# Designing a minibinder for 3-methylfumaryl-CoA hydratase

The target is 3-methylfumaryl-CoA hydratase from Alphaproteobacteria.

Target sequence: MTGPLLPGESLPEIVMVPAALQLFRYSAVTWNAHRIHYDHEWAAHEGHGGLVVHSHLHAANVLRALTQGLGSEWHVRKVAYRIVRSAVAGDTLTARAELTERSADGRTLIFALREYNQNGDSCLEGSATAETRR

Starting binder sequence: SLDEIDDIIELLEDAIDIVKKYRNLDDPKNLDILKSLEVILDFVQLIKLVSDEDNEYEFEGDDEDELDFSEEHIEKIFENILDFIESIFFNN

Co-folded model of the target and the binder:
């Protein structure tokens, strides 16, 4: 039996390495026609170093860190974030959720969200709130 | 509706389980399918969060086209998800 997560501790990290094919399928499924996600020449024309990872895919990556780390007893109620550095296909993107606050009644958790690339550069900064389903 | 979103999540989870249990993951085509399903499931979980009126989703950025969670857009996304799943199991 494990004890509760304490402020300053983090949930298990999630690692995503999106490939070009995955970004293309993701664009097709999400009905997103923006060519920087799947067209190398277009992305280069716009000054990117590769096929750009979708902003909401970054969000999905950090949300998965929360849902897998918290399990079914917790409901993620709020996610707020910004993209502070673009990422491209082939980047290794590590999502981290650090507990910053637990409410006095134990029913609410506040997390600092981070995502960083293979160089340790931050790609996403944000926060999340989770509430117990009970 | 949240019920519809939960149905899509369940379908994706079932598809992932079937691929893991019955497909040869040493074949890169099957591994690509699995990874694509997992990424799509992650996105649908984000849709679920955004779709619940009691939840808050805040993206601070300039990429407005990637944040269109209107009902019409979401319905098209779900159609595309169903088509992808069908192509894996039911179409050539």
């Amino acid at each position: 039996m494990t004890g509760p997560l304490l402020p300053g501790e983090s949930l298990p990290e999630i690692v995503m390495v999106p490939a070009a094919l995955q970004l293309f399928r993701y664009s097709a499924v999400t009905w997103n026609a923006h060519r920087i996600h799947y067209d190398h020449e277009w992305a280069a024309h716009e000054g990117h170093g590769g096929l750009v990872v979708h902003s909401h895919l970054h969000a999905a990556n950090v949300l998965r860190a929360l849902t897998q780390g918290l399990g079914s007893e917790w409901h993620v109620r709020k996610v707020a974030y910004r993209i502070v550095r673009s990422a491209v296909a082939g980047d290794t993107l590590t999502a981290r959720a650090e507990l910053t606050e637990r409410s006095a009644d134990g029913r609410t958790l506040i997390f600092a969200l981070r995502e960083y690339n293979q160089n340790g550069d931050s790609c996403l900064e944000g926060s999340a709130t989770a509430e117990t389903r009970r | 509706s949240l019920d519809e979103i939960d149905d899509i999540i369940e379908l994706l989870e079932d598809a992932i389980d079937i691929v893991k249990k019955y497909r040869n993951l040493d074949d890169p085509k099957n591994l690509d399918i699995l990874k694509s399903l997992e990424v799509i499931l992650d996105f649908v979980q984000l849709i679920k969060l955004v779709s619940d009126e009691d939840n808050e989703y805040e993206f601070e950025g300039d990429d407005e086209d990637e944040l269109d969670f209107s009902e019409e857009h979401i319905e098209k996304i779900f159609e595309n998800i169903l088509d992808f799943i069908e192509s894996i199991f039911f179409n050539n």

All structures and binding effects described here are computed, not measured.

## Along the binder's second helix

With the I33F substitution, binding is expected to stay level with the parent sequence, at this point the starting binder. Ile33 only grazes the target's Arg25, whereas phenylalanine packs against it. The added contact brings no evident benefit, and the isoleucine stays.

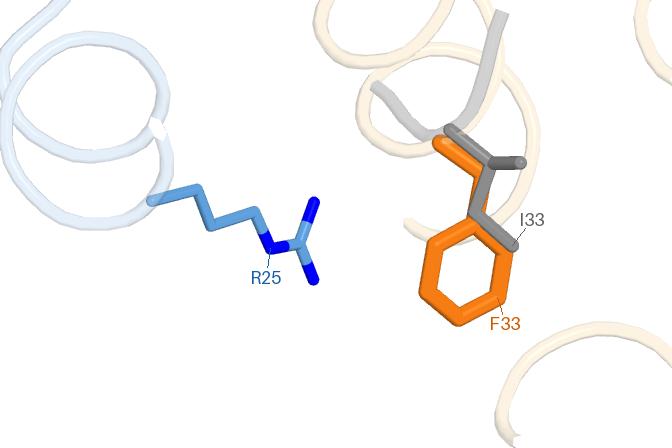
I33F beside target Arg25, with the old side chain in gray, the new one in orange and the target in blue. Only one of the repeated predictions is pictured each time, with dashes for its possible hydrogen bonds; the description keeps to bonds found in a majority of the models.

The predicted effect of L49V on target engagement is neutral. Valine is shorter than leucine but rests on the same target residues, Leu63 and Val76. This nonpolar patch seems to accept either, and Leu49 is retained.

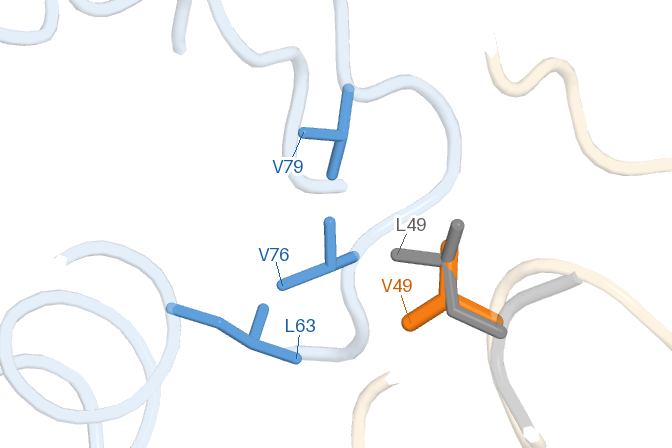
L49V with target Leu63, Val76 and Val79.

Computationally, the Q45Y mutant binds comparably to the parent sequence. Both glutamine and tyrosine merely brush the target's Leu63, so the large ring finds little use and is not kept.

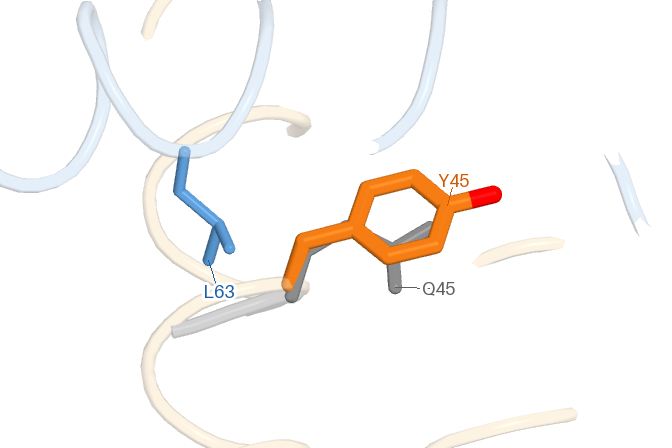
Q45Y beside target Leu63.

Once V39Q is introduced, binding is expected to increase. Val39 packs against the target's Tyr26 and Leu57. Glutamine gives up Tyr26, keeps Leu57, and both packs against and hydrogen-bonds to the target's Gln22. Its methylene groups can lie on a nonpolar surface while its amide reaches a polar partner, which may explain the gain.

Nearby, the binder's Asp32 gains a hydrogen bond to target Gln22 and a salt bridge with target Arg25, while the binder's His73 loses its hydrogen bond to the backbone of target Thr30. This mutant becomes the parent sequence.

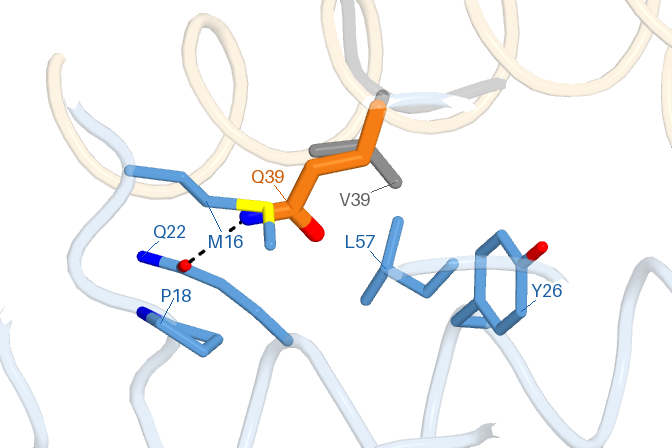
V39Q among target Met16, Pro18, Gln22, Tyr26 and Leu57.

## The paired strand and the region around target Gln22

For E58K, predicted engagement is comparable to that of the parent sequence. The binder's strand pairs with a target strand here, and residue 58 makes backbone hydrogen bonds to the target's Val79 and Tyr81 while packing on Ala80. Lysine preserves all of this, probably because backbone pairing depends little on side-chain charge. Glu58 stays.

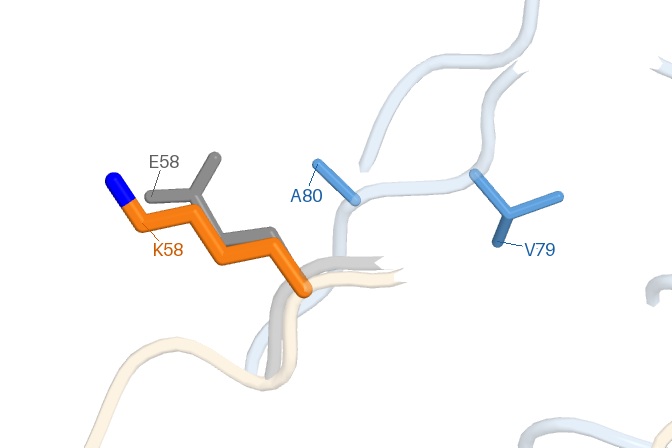
E58K alongside target Val79 and Ala80.

In the model, the binder carrying D32Y binds less well than the parent sequence. Asp32 touches the target's Leu21, hydrogen-bonds to Gln22 and forms a salt bridge with Arg25. Tyrosine packs on Leu21 and Gln22 and hydrogen-bonds to Arg25, but has no charge to offer it.

The binder's Ser36 and Gln39 also lose their hydrogen bonds to target Arg25 and Gln22, respectively. The ring appears to disrupt a connected polar network, and the substitution is dropped.

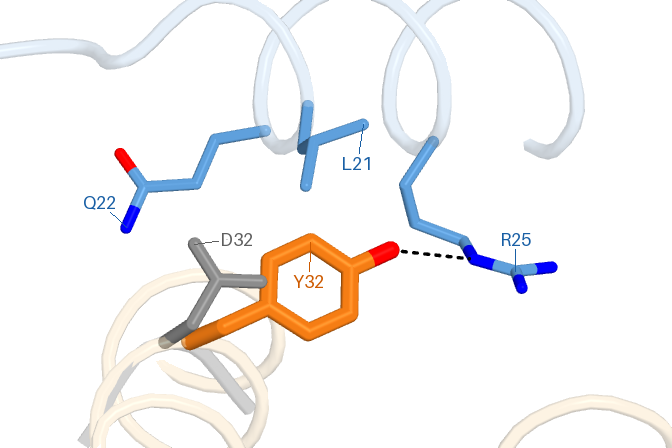
D32Y with target Leu21, Gln22 and Arg25.

Binding of the E60Q mutant is expected to match the parent sequence. Glutamine keeps the backbone hydrogen bond to the target's Tyr81 and adds some packing against it. The negative charge seems dispensable, but removing it gains nothing, so Glu60 remains.

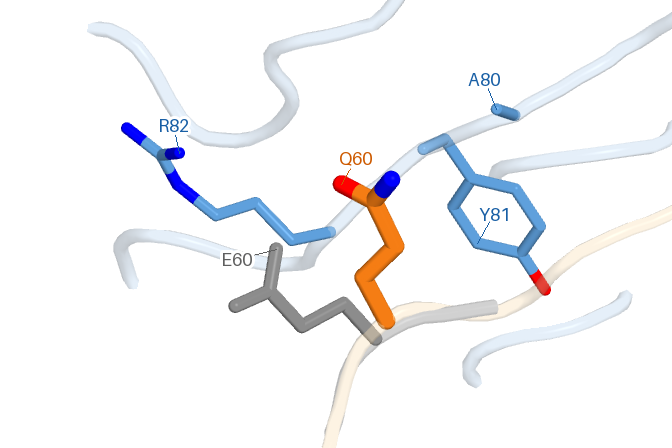
E60Q near target Ala80, Tyr81 and Arg82.

F59V has little predicted effect on engagement. Phe59 packs against the target's Ser55 and Tyr81, while the smaller valine reaches only Tyr81. The binder's loop may compensate, as its Asp63 hydrogen-bonds to target Ser55 and its Asp65 meets target His37. The parent sequence is unchanged.

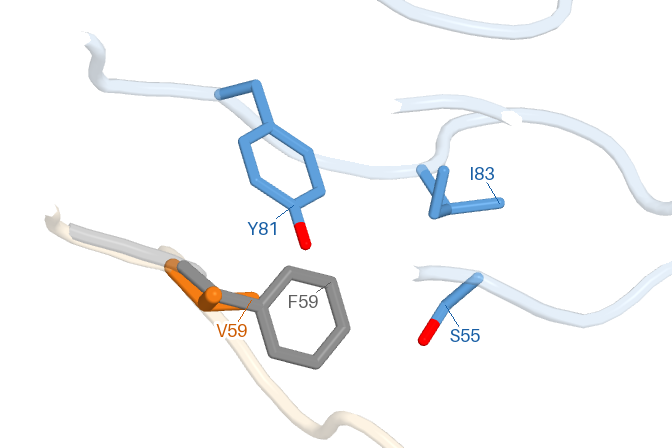
F59V with target Ser55, Tyr81 and Ile83.

Computationally, E58F binds about as well as the parent sequence and is not adopted. The backbone bonds to the target's Val79 and Tyr81 persist, as does the packing on Ala80. Acidic, basic and aromatic residues all behave alike here, suggesting that this position contributes mainly through its backbone.

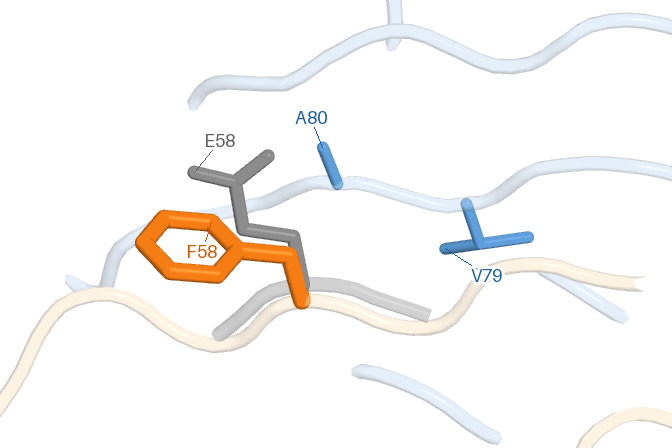
E58F alongside target Val79 and Ala80.

With K35R, binding is expected to hold steady. Lys35 makes only glancing contact with the target's Gln22, and arginine settles against it more fully while keeping the positive charge. The closer fit makes no apparent difference, so lysine stays.

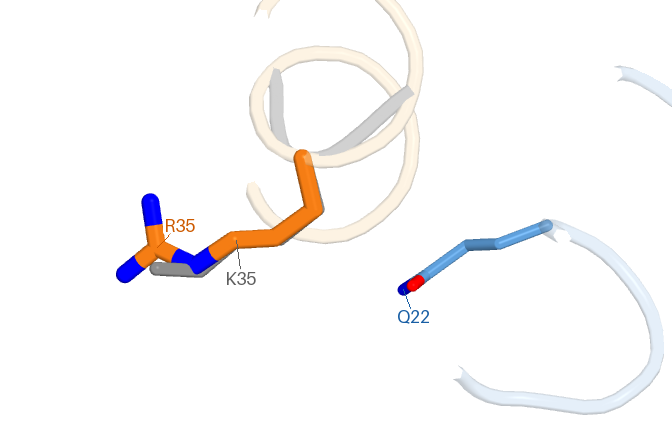
K35R beside target Gln22.

## The nonpolar face of the second helix

The predicted effect of L49D is reduced engagement relative to the parent sequence. Leucine packs on the target's Leu63 and Val76, but aspartate holds no stable contact. Contacts also shift nearby, with the binder's Asp52 and Asn55 losing their polar links to target Arg77.

Since valine is tolerated here, the likely problem is a charge beside nonpolar groups, which cannot replace the water that a carboxylate must shed. Leu49 is kept.

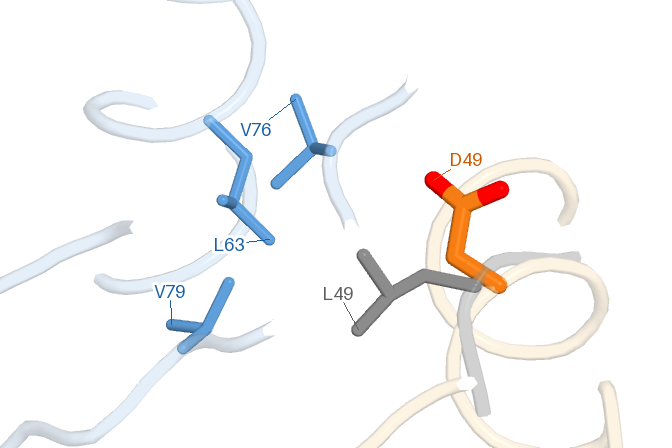
L49D with target Leu63, Val76 and Val79.

In the model, the I40K mutant binds far less well than the parent sequence and is discarded. Ile40 packs against the target's Val29, a contact that lysine fails to sustain. The binder's Asp32 and Gln39 also lose their original hydrogen bonds to target Gln22, and its Lys48 comes close to the like-charged target Arg133. Replacing a hydrophobic anchor with a charge may disturb how the whole helix sits.

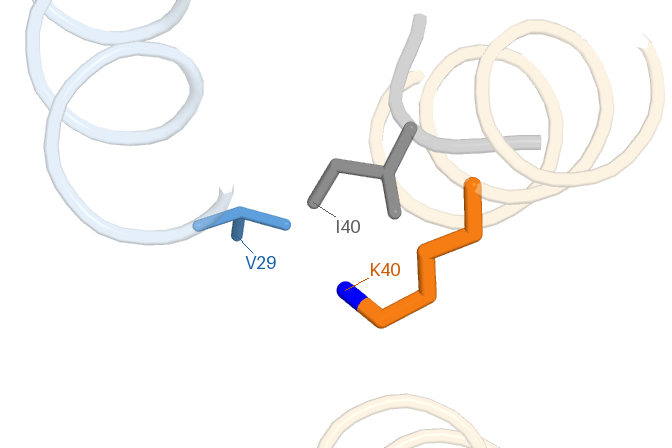
I40K beside target Val29.

## The binder's loop and third helix

When E64Y is introduced, binding is expected to stay level with the parent sequence. Glu64 touches the target's His34, and tyrosine extends that contact to Ile36 and His37. Elsewhere, the salt bridge between binder Asp52 and target Arg77 disappears. The broader packing yields no net gain and is not carried forward.

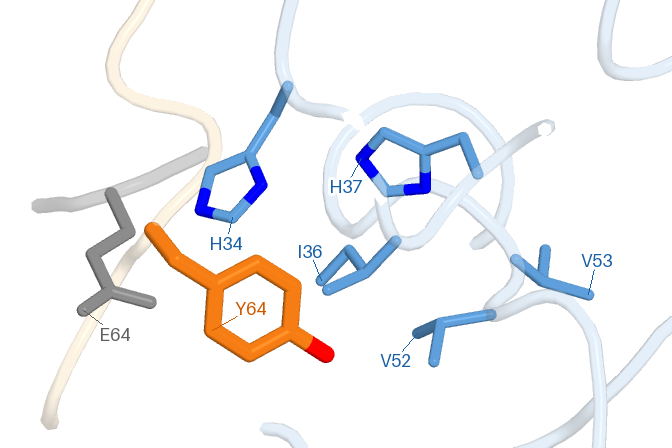
E64Y among target His34, Ile36, His37, Val52 and Val53.

Predicted engagement with L67D is likewise comparable to the parent sequence. Leu67 packs on the target's His56, which aspartate scarcely reaches, while the binder's His73 regains its hydrogen bond to the backbone of target Thr30. This loop position seems to tolerate a charge, though leucine is retained.

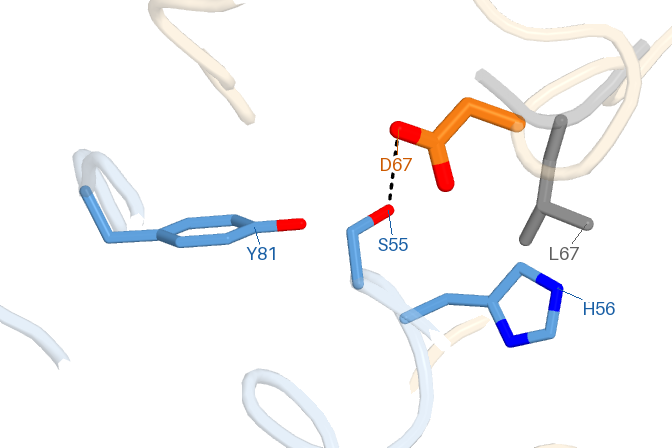
L67D with target Ser55, His56 and Tyr81.

Computationally, the binder carrying H73Y binds more favorably than the parent sequence and takes its place. His73 rests on the target's Trp31. Tyrosine instead packs on Thr30 and hydrogen-bonds to its backbone, and the binder's Phe84 gains contact with target Val29. The binder's Asp52 and Asn55 lose polar links to target Arg77 and His75, respectively.

Tyrosine's long reach may seat the third helix better. The hydrogen bond alone is probably not the explanation, because His73 bonds to the same backbone in the L67D mutant without a net gain.

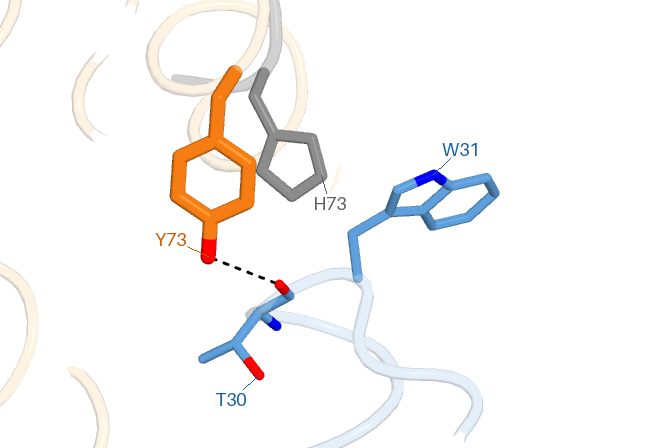
H73Y with target Thr30 and Trp31.

With D65G, binding is expected to remain about the same. Asp65 packs against the target's Ser55, whereas glycine, having no side chain, only skims Ser55 and His56. The neighboring binder residue Glu64 picks up contacts with target Asn32, His34 and His37, so the loop appears able to rearrange. Asp65 stays.

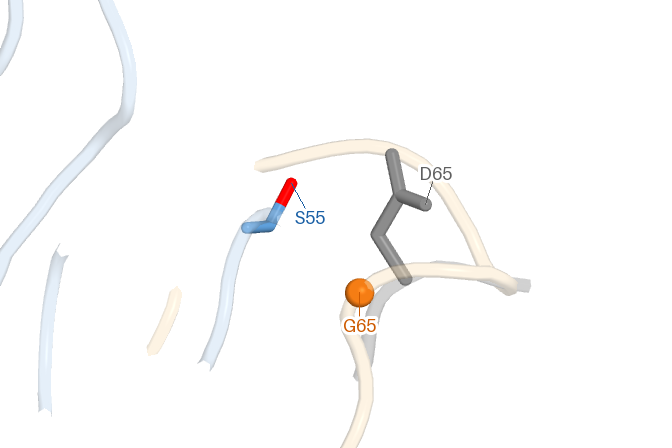
D65G beside target Ser55.

## Contacts with target Gln22, Tyr26 and Tyr81

The predicted effect of Q39L is weaker engagement than the parent sequence. Leucine keeps the contact with the target's Leu57 and adds Met16, but loses both the packing and the hydrogen bond with Gln22. Valine and leucine each fall short of glutamine, which suggests that a polar tip matters more here than extra hydrophobic surface. Gln39 remains.

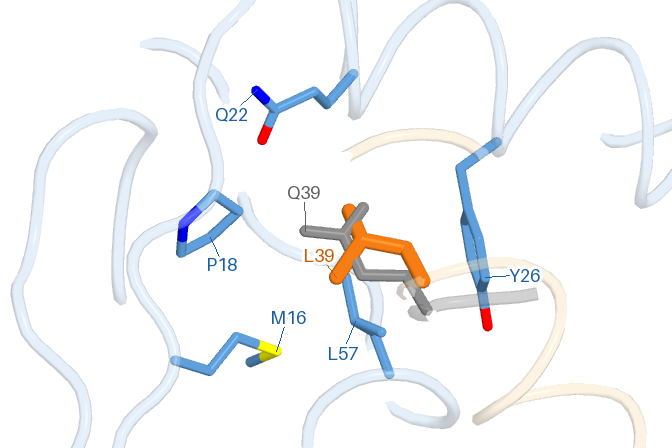
Q39L among target Met16, Pro18, Gln22, Tyr26 and Leu57.

In the model, F43N binds far less well than the parent sequence and is set aside. Phe43 spans the target's Tyr26, Thr30 and His56. Asparagine touches only Tyr26, albeit with a new hydrogen bond, and the binder's Leu46 loses contact with target Ala59. A small amide probably cannot fill the space that the ring occupies.

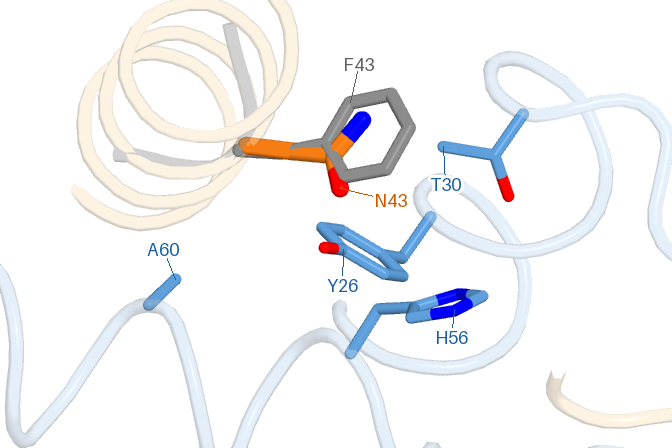
F43N with target Tyr26, Thr30, His56 and Ala60.

Once Y57M is made, binding is expected to decrease relative to the parent sequence. The binder's Tyr57 both packs against and hydrogen-bonds to the target's Tyr81, while methionine keeps only the packing. Losing the hydroxyl, the rigid ring or both could account for the drop, although contacts also shift elsewhere. Tyr57 is kept.

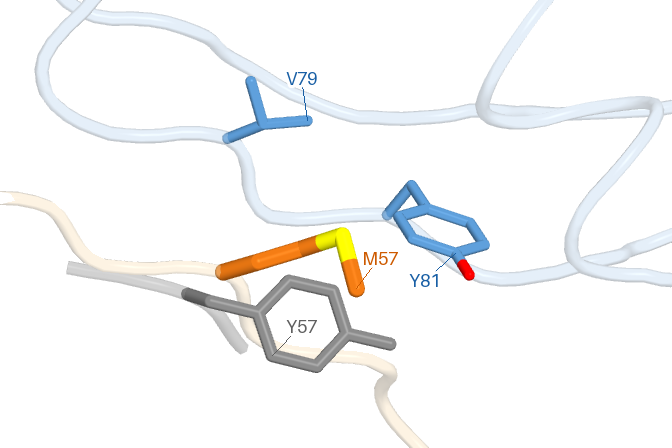
Y57M with target Val79 and Tyr81.

## The interface as a whole

The best design carries V39Q and H73Y. It is predicted to bind far better than the starting binder, with a confidently modelled interface.

Final binder sequence: SLDEIDDIIELLEDAIDIVKKYRNLDDPKNLDILKSLEQILDFVQLIKLVSDEDNEYEFEGDDEDELDFSEEYIEKIFENILDFIESIFFNN

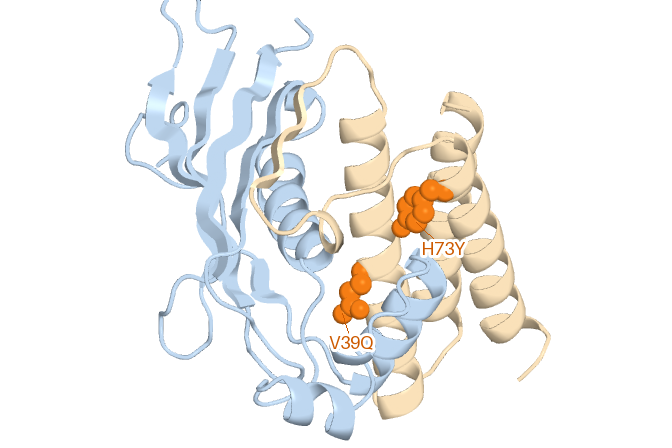
The final complex, with the target in pale blue, the binder in pale orange and the side chains that differ from the start as orange spheres.

The predictions favor a second helix with a hydrophobic face: isoleucine at binder position 40 against target Val29, phenylalanine at 43 across target Tyr26, Thr30 and His56, and leucine or valine at 49 against target Leu63 and Val76. Beside that face they favor polar partners for the target's Gln22 and Arg25, namely aspartate at binder position 32 and glutamine at 39.

They also favor tyrosine at binder position 73, against target Thr30, and at 57, against target Tyr81. The binder's strand pairs with the target's through backbone hydrogen bonds, leaving latitude in the side chains at binder positions 58 to 60. Binder loop positions 64, 65 and 67 tolerate the substitutions tried, and larger side chains at 33, 35 and 45 add no predicted benefit.

The changes to avoid, by these predictions, are above all a lysine at binder position 40 or a small polar residue at 43. Also disfavored are a negative charge at 49 and substitutions that give up the salt bridge at 32 or the hydrogen bonds at 39 and 57.